Student: A tryptophan near the start of the target's chain stands out in a site made mostly of nonpolar helices. The target is a TcpD family membrane protein from Streptococcus, and the design is an 87-residue minibinder.

Target sequence: MSGGNLWNYLFENFIQYIIGGLTVFYIAKGAGKGSTGEAVWAIVIGSLAYWFGKDPGAALQTIATIWDKIKSTGGGA

Starting binder: NELKEKIKYYKNKIENSKSIKEVAKALSKMFIEAVEGLPSGDPEEFEFAFIFFEILFEASKEDYESLEEIKDFLIDKFDEVLEELDQ

Modelled complex:
Amino acid sequence: MSGGNLWNYLFENFIQYIIGGLTVFYIAKGAGKGSTGEAVWAIVIGSLAYWFGKDPGAALQTIATIWDKIKSTGGGA
Amino acid sequence: NELKEKIKYYKNKIENSKSIKEVAKALSKMFIEAVEGLPSGDPEEFEFAFIFFEILFEASKEDYESLEEIKDFLIDKFDEVLEELDQ
Repeated sequence: MSGGNLWNYLFENFIQYIIGGLTVFYIAKGAGKGSTGEAVWAIVIGSLAYWFGKDPGAALQTIATIWDKIKSTGGGA
Repeated sequence: NELKEKIKYYKNKIENSKSIKEVAKALSKMFIEAVEGLPSGDPEEFEFAFIFFEILFEASKEDYESLEEIKDFLIDKFDEVLEELDQ
């Protein structure tokens, strides 16, 4: 079956739902331990994964930009 | 090293996958692992994320016709990365 880019097919039909399920699982794990921080972290990670999966090019650019800023803050070396 | 072993682990999972759903499951776990590592600020975690998202970006430009073409593309990319890491 042709007609779409490889990643978009995988993400839209499978991966986004798997990520959603994993996110819910980790939210529940955090909540079950009484750890609000873990539950919030799971939401953040799941949201980032979803956003990055929608646009891998934008994800790469964001990761590269963050890395460059980390290196710049470390004294311009 | 740990980075190389993580790449091999996911390559093996994809190699042994017998359906697109199994491939997607392996990629989903790799995806979450890559994103979870970014806040650490650890260069090796950033390298894993760069590797994964670079493969995804290349995959976003490919058309596919079969499970085997999907697997061949991904395995080729993983092998390229492993060869680079061996240097």

How should I read the effects of mutating this binder?

Tutor: Every structure and binding outcome here is computed, with nothing measured. Each round is compared with the baseline, the best design so far.

Student: Round one changes phenylalanine 31 to leucine in helix 2. The ring touches target Trp7, Phe11, Ile15, Ile19, Ala49, Phe52 and Gly53. What happens?

Tutor: It brings a large predicted gain, and Leu31 enters the baseline. Leucine keeps only target Ile19, Ala49 and Gly53, while binder Leu27 reaches target Trp7 and binder Ile32 shifts from target Ile19 to Leu22. The ring may have been crowding the helices.

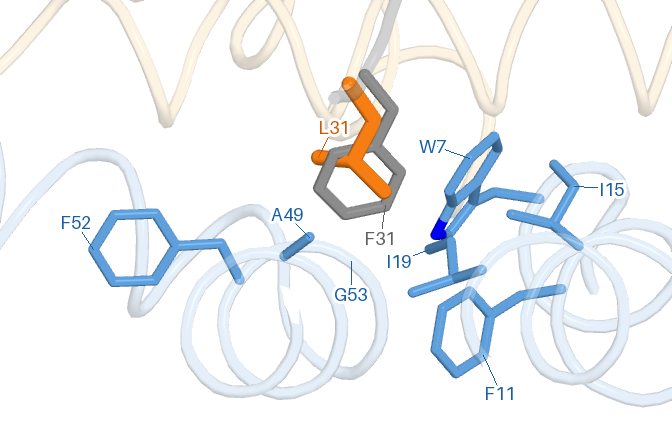
Phenylalanine 31 to leucine, with the old side chain gray, the new one orange, and target residues including Ile19, Ala49 and Gly53 blue. In every panel, a dashed line is a polar contact in that particular model; only those that persist from model to model count as bonds in the text.

Student: Round two pairs proline 43 to leucine with phenylalanine 57 to tyrosine, in helix 3. The proline meets target Trp67, the phenylalanine target Gly57 and Leu60.

Tutor: The pair is predicted to bind far worse. Both positions keep their partners, but binder Ala59 loses its backbone hydrogen bond with target Trp7. Neither mutation can be blamed separately.

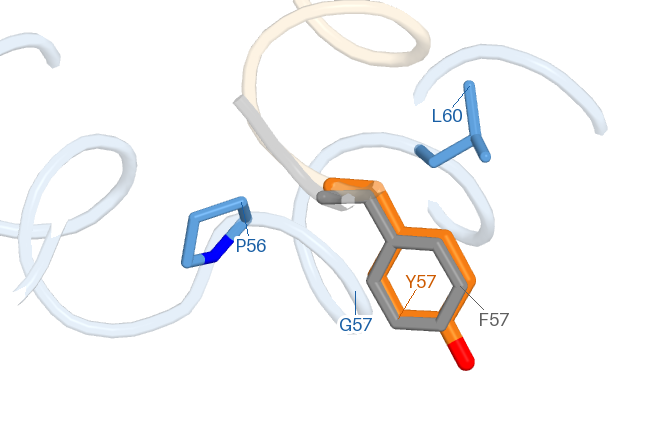
Phenylalanine 57 to tyrosine, beside target Pro56, Gly57 and Leu60.

Student: What about isoleucine 20 to histidine, in helix 2? The isoleucine rests against target Tyr9 and Phe14.

Tutor: That is expected to reduce affinity sharply. The model cannot place the binder reliably. A polar ring is probably a poor substitute for hydrocarbon against these aromatics.

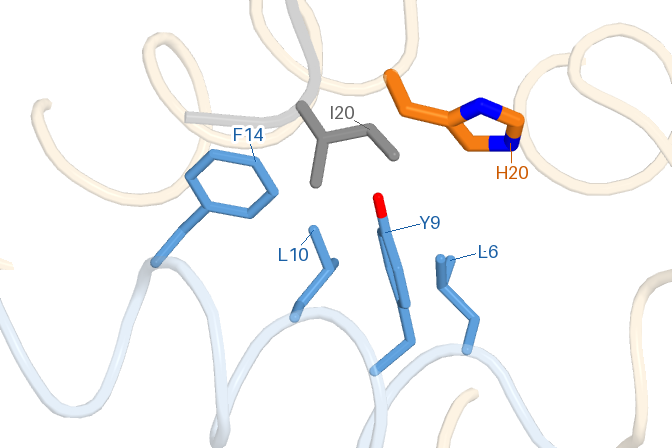
Isoleucine 20 to histidine, near target Tyr9, Leu10 and Phe14.

Student: Round four combines phenylalanine 57 to tyrosine with isoleucine 70 to leucine. The ring lies on target Gly57 and Leu60, and the isoleucine, in helix 4, on target Leu6 and Leu10.

Tutor: This is a predicted loss. Tyr57 adds target Pro56, but Leu70 keeps only target Leu6, and backbone hydrogen bonds to target Leu6 and Trp7 disappear. Tyr57 now features in two losses, though never alone.

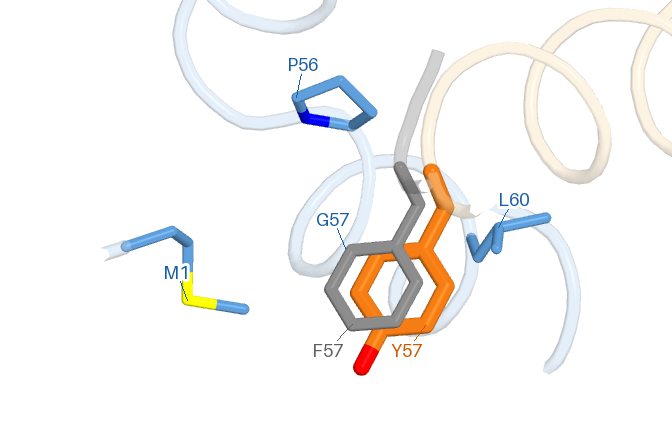
Phenylalanine 57 to tyrosine, with target Met1, Pro56, Gly57 and Leu60.

Student: Next come phenylalanine 53 to tyrosine and aspartate 63 to serine. The helix 3 ring contacts target Phe52, Ala59, Leu60 and Ile63; the loop aspartate grazes target Ser2 and Gly4.

Tutor: By the model, this variant is less likely to bind. Tyr53 adds target Pro56, and Ser63 hydrogen-bonds to the backbone of target Gly4, so the contacts don't explain it. Burying tyrosine's hydroxyl might be costly, but that mutation isn't isolated.

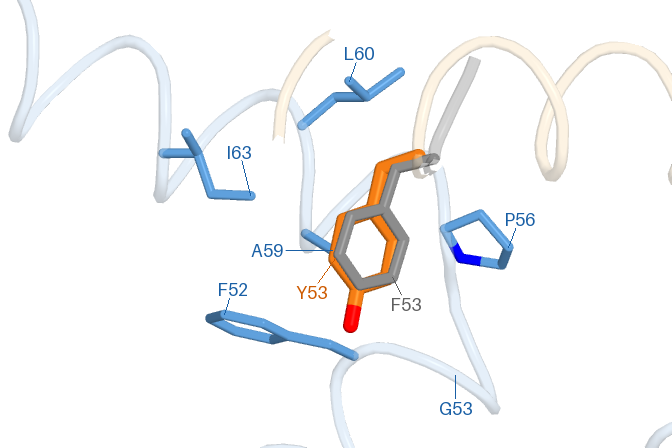
Phenylalanine 53 to tyrosine, among target Phe52, Pro56, Ala59, Leu60 and Ile63.

Student: Round six changes glutamate 54 to isoleucine in helix 3 and glutamate 65 to lysine in the loop. They only brush target Leu60 and Ser2, respectively.

Tutor: Together they are predicted to strengthen binding, and both join the baseline. Ile54 settles against target Leu60, and Lys65 against target Leu6. Replacing a charge beside a leucine with hydrocarbon plausibly helps, although either mutation could be responsible.

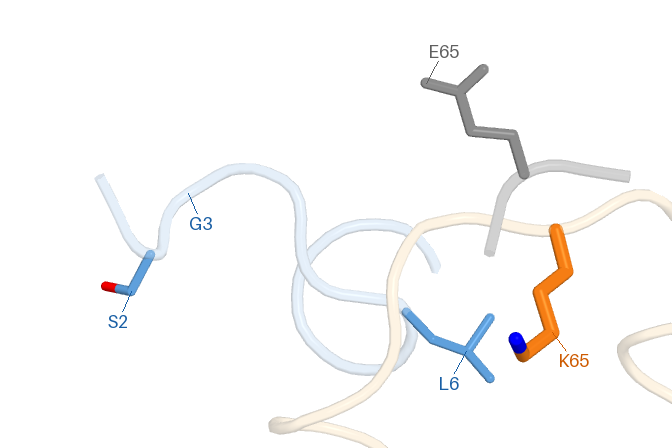
Glutamate 65 to lysine, near target Ser2, Gly3 and Leu6.

Student: And tyrosine 64 to threonine? This loop residue leans on target Tyr9 and shares a backbone hydrogen bond with target Gly4.

Tutor: The predicted loss is large, and no dependable arrangement of the complex emerges. Short, branched threonine may fail to support the loop as tyrosine does.

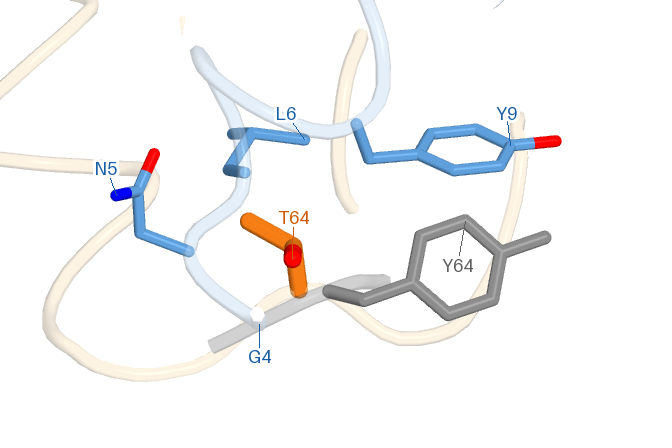
Tyrosine 64 to threonine, overlaid on the earlier pose with target Gly4, Asn5, Leu6 and Tyr9.

Student: Round eight takes serine 28 to proline, where helix 2 meets target Ile18.

Tutor: Binding is predicted to weaken greatly. Pro28 touches target Ile15 as well as Ile18, while binder Ala24 loses target Ile15. Proline lacks the backbone hydrogen that a helix uses for bonding, so it probably strains helix 2.

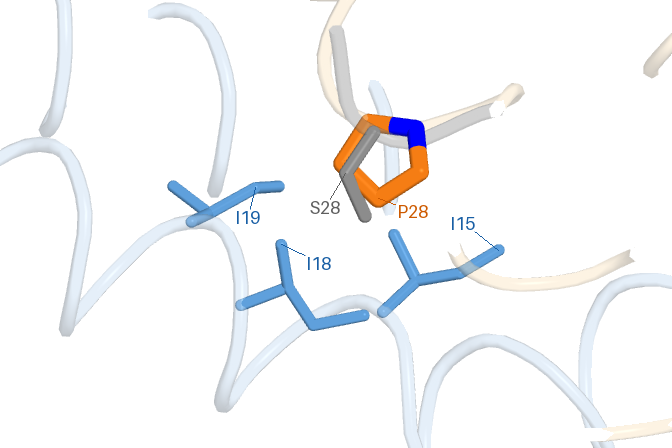
Serine 28 to proline, beside target Ile15, Ile18 and Ile19.

Student: How does phenylalanine 46 to tyrosine fare? That helix 3 ring contacts target Ile63, Ile66, Trp67 and Ile70.

Tutor: Predicted affinity is essentially unchanged, and the baseline keeps Phe46. Tyrosine holds the same partners, suggesting that the ring does the work and the hydroxyl is tolerated.

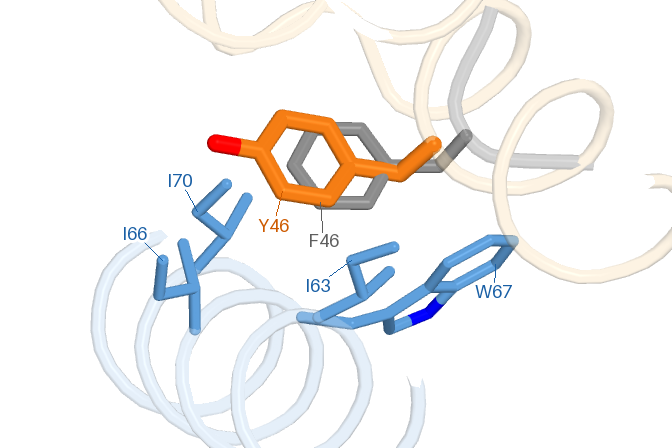
Phenylalanine 46 to tyrosine, with target Ile63, Ile66, Trp67 and Ile70.

Student: Round ten changes proline 43 to tryptophan, at the helix 3 contact with target Trp67.

Tutor: The model makes this design much less likely to bind. Trp43 still meets target Trp67, so the local contacts explain little. Both variants lacking this proline do badly, hinting that its compact, rigid shape suits the beginning of the helix.

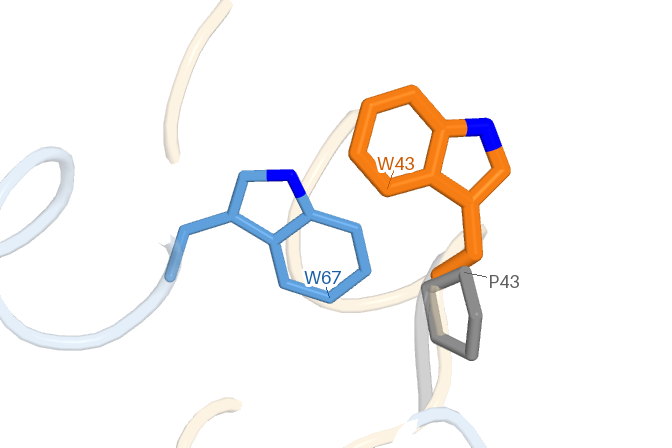
Proline 43 to tryptophan, next to target Trp67.

Student: What of tyrosine 64 to phenylalanine, again at the loop's contact with target Gly4 and Tyr9?

Tutor: It is expected to reduce affinity greatly, and the binder's placement becomes uncertain. Only the hydroxyl is removed, so a ring alone seems insufficient. Taken with threonine, this suggests a need for both the ring and its hydroxyl, though the contacts show no hydrogen bond for that group.

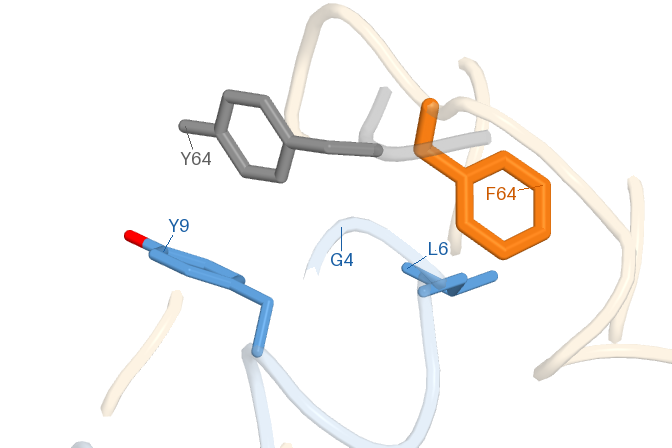
Tyrosine 64 to phenylalanine, overlaid on the earlier pose with target Gly4, Leu6 and Tyr9.

Student: Round twelve is leucine 27 to methionine in helix 2. The leucine touches target Ile15.

Tutor: Predicted binding stays about level, so Leu27 remains. Methionine trades target Ile15 for Trp7, and binder Ala59 regains a backbone hydrogen bond with target Trp7 that lapsed in round six. The gains and losses may simply cancel.

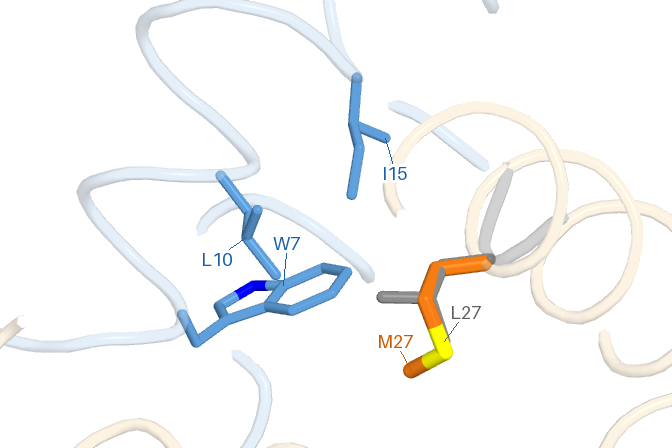
Leucine 27 to methionine, near target Trp7, Leu10 and Ile15.

Student: Now leucine 56 to alanine comes with tyrosine 64 to threonine. The helix 3 leucine contacts target Trp7 and Pro56, and the tyrosine target Gly4 and Tyr9.

Tutor: The result is a large predicted loss, with no trustworthy model of the complex. Thr64 does that by itself, so we learn little about the alanine.

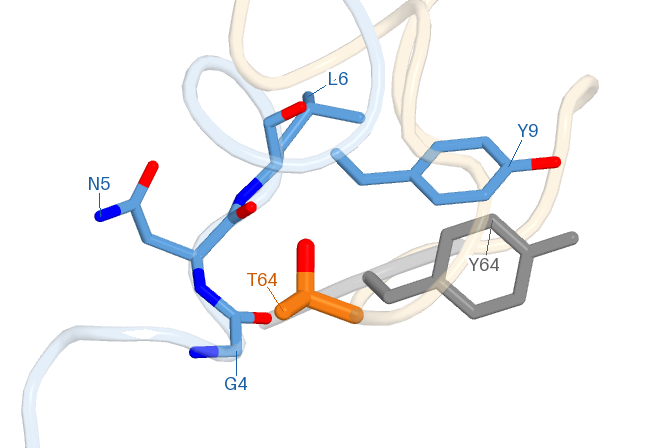
Tyrosine 64 to threonine, superimposed on the earlier pose beside target Gly4, Asn5, Leu6 and Tyr9.

Student: And leucine 56 to alanine alone, at that contact with target Trp7 and Pro56?

Tutor: It is expected to enhance affinity, and Ala56 joins the baseline. Alanine keeps both partners, while binder Phe52 and Ala59 now nestle against target Trp7, with Ala59 restoring its backbone hydrogen bond. The smaller side chain apparently makes room for the tryptophan, a benefit masked alongside Thr64.

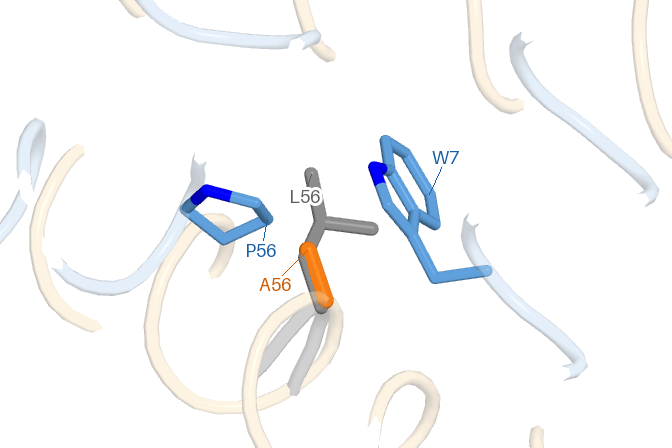
Leucine 56 to alanine, beside target Trp7 and Pro56.

Student: Round fifteen changes alanine 59 to phenylalanine in helix 3. The alanine touches target Leu6 and Trp7 and makes that backbone bond.

Tutor: This design is predicted to bind much worse, and its position on the target is unresolved. Where the backbones approach so closely, there is probably no space for a ring.

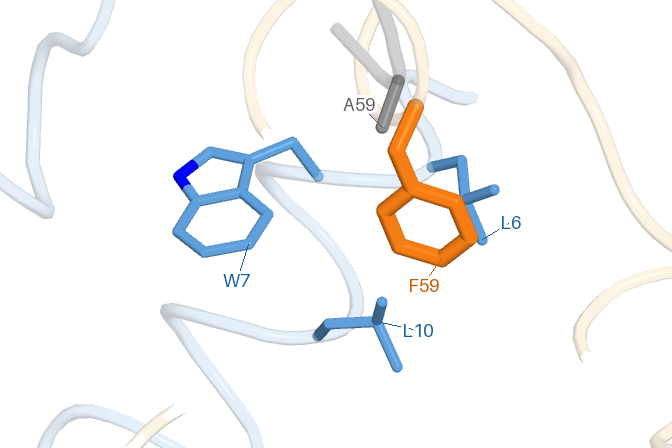
Alanine 59 to phenylalanine, overlaid on the earlier pose with target Leu6, Trp7 and Leu10.

Student: What about the binder's phenylalanine 52 to glutamate? It sits in helix 3, against target Trp7.

Tutor: That is predicted to weaken binding severely, leaving no reliable contacts to read. A likely cause is putting a charge where an aromatic ring covered the tryptophan.

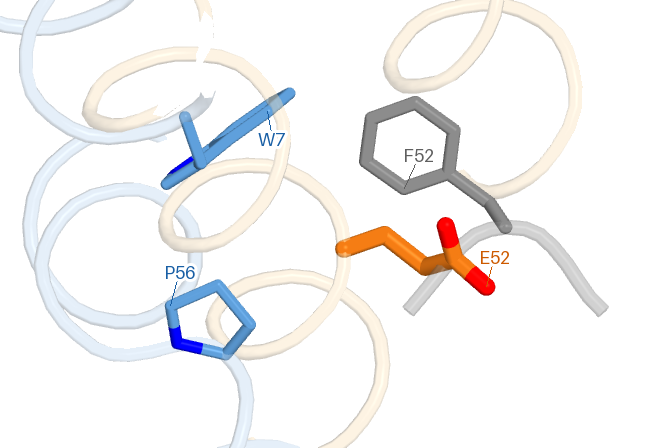
Phenylalanine 52 to glutamate, overlaid on the earlier pose with target Trp7 and Pro56.

Student: Round seventeen takes alanine 56 to methionine, where helix 3 meets target Trp7 and Pro56.

Tutor: A large predicted loss follows. Methionine touches both, but binder Phe52 loses target Trp7. Since alanine outperforms both leucine and methionine, bulk here probably obstructs the packing around the tryptophan.

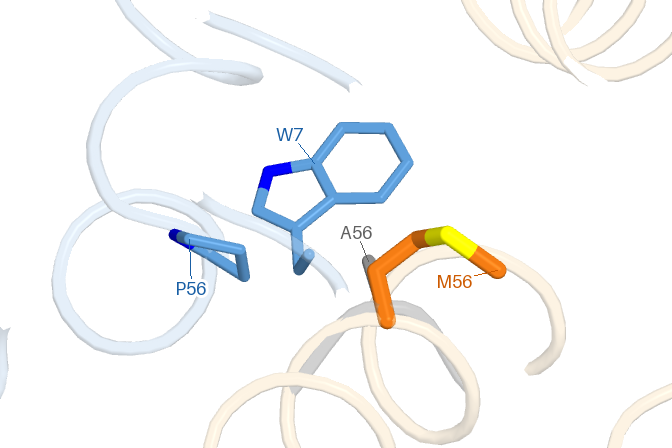
Alanine 56 to methionine, beside target Trp7 and Pro56.

Student: Which design comes out best overall?

Tutor: The baseline from round fourteen, which is predicted to bind far better than the start. It carries phenylalanine 31 to leucine, glutamate 54 to isoleucine, leucine 56 to alanine and glutamate 65 to lysine.

Final binder: NELKEKIKYYKNKIENSKSIKEVAKALSKMLIEAVEGLPSGDPEEFEFAFIFFIIAFEASKEDYKSLEEIKDFLIDKFDEVLEELDQ

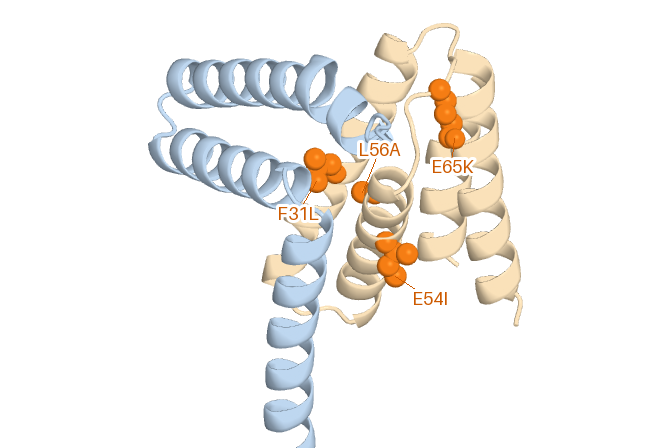
The whole final complex, with the target pale blue, the binder pale orange and side chains that differ from the start as orange spheres.

Student: So what does this target want from a binder?

Tutor: The predictions favor a broad nonpolar face with carefully sized side chains. On helix 2, that means hydrophobic Ile20 against target Tyr9 and Phe14, leucine or methionine at 27, and leucine in preference to phenylalanine at 31.

On helix 3, they favor Pro43 and either phenylalanine or tyrosine at 46 beside target Trp67. Binder Phe53, Ile54 and Phe57 surround target Leu60, though the evidence for those positions, as for Lys65, comes only from paired mutations.

Around target Trp7, they favor small alanines at binder positions 56 and 59, with the binder's Phe52 ring alongside. In the adjoining loop, which hydrogen-bonds to the target's backbone, they favor keeping Tyr64.

The things to avoid, by the model, are polar or charged replacements at binder positions 20 and 52, bulk at 43, 56 and 59, proline at 28, and trimming Tyr64. Extra contacts alone are a poor guide: at 31 and 56, the predictions prefer the smaller side chain.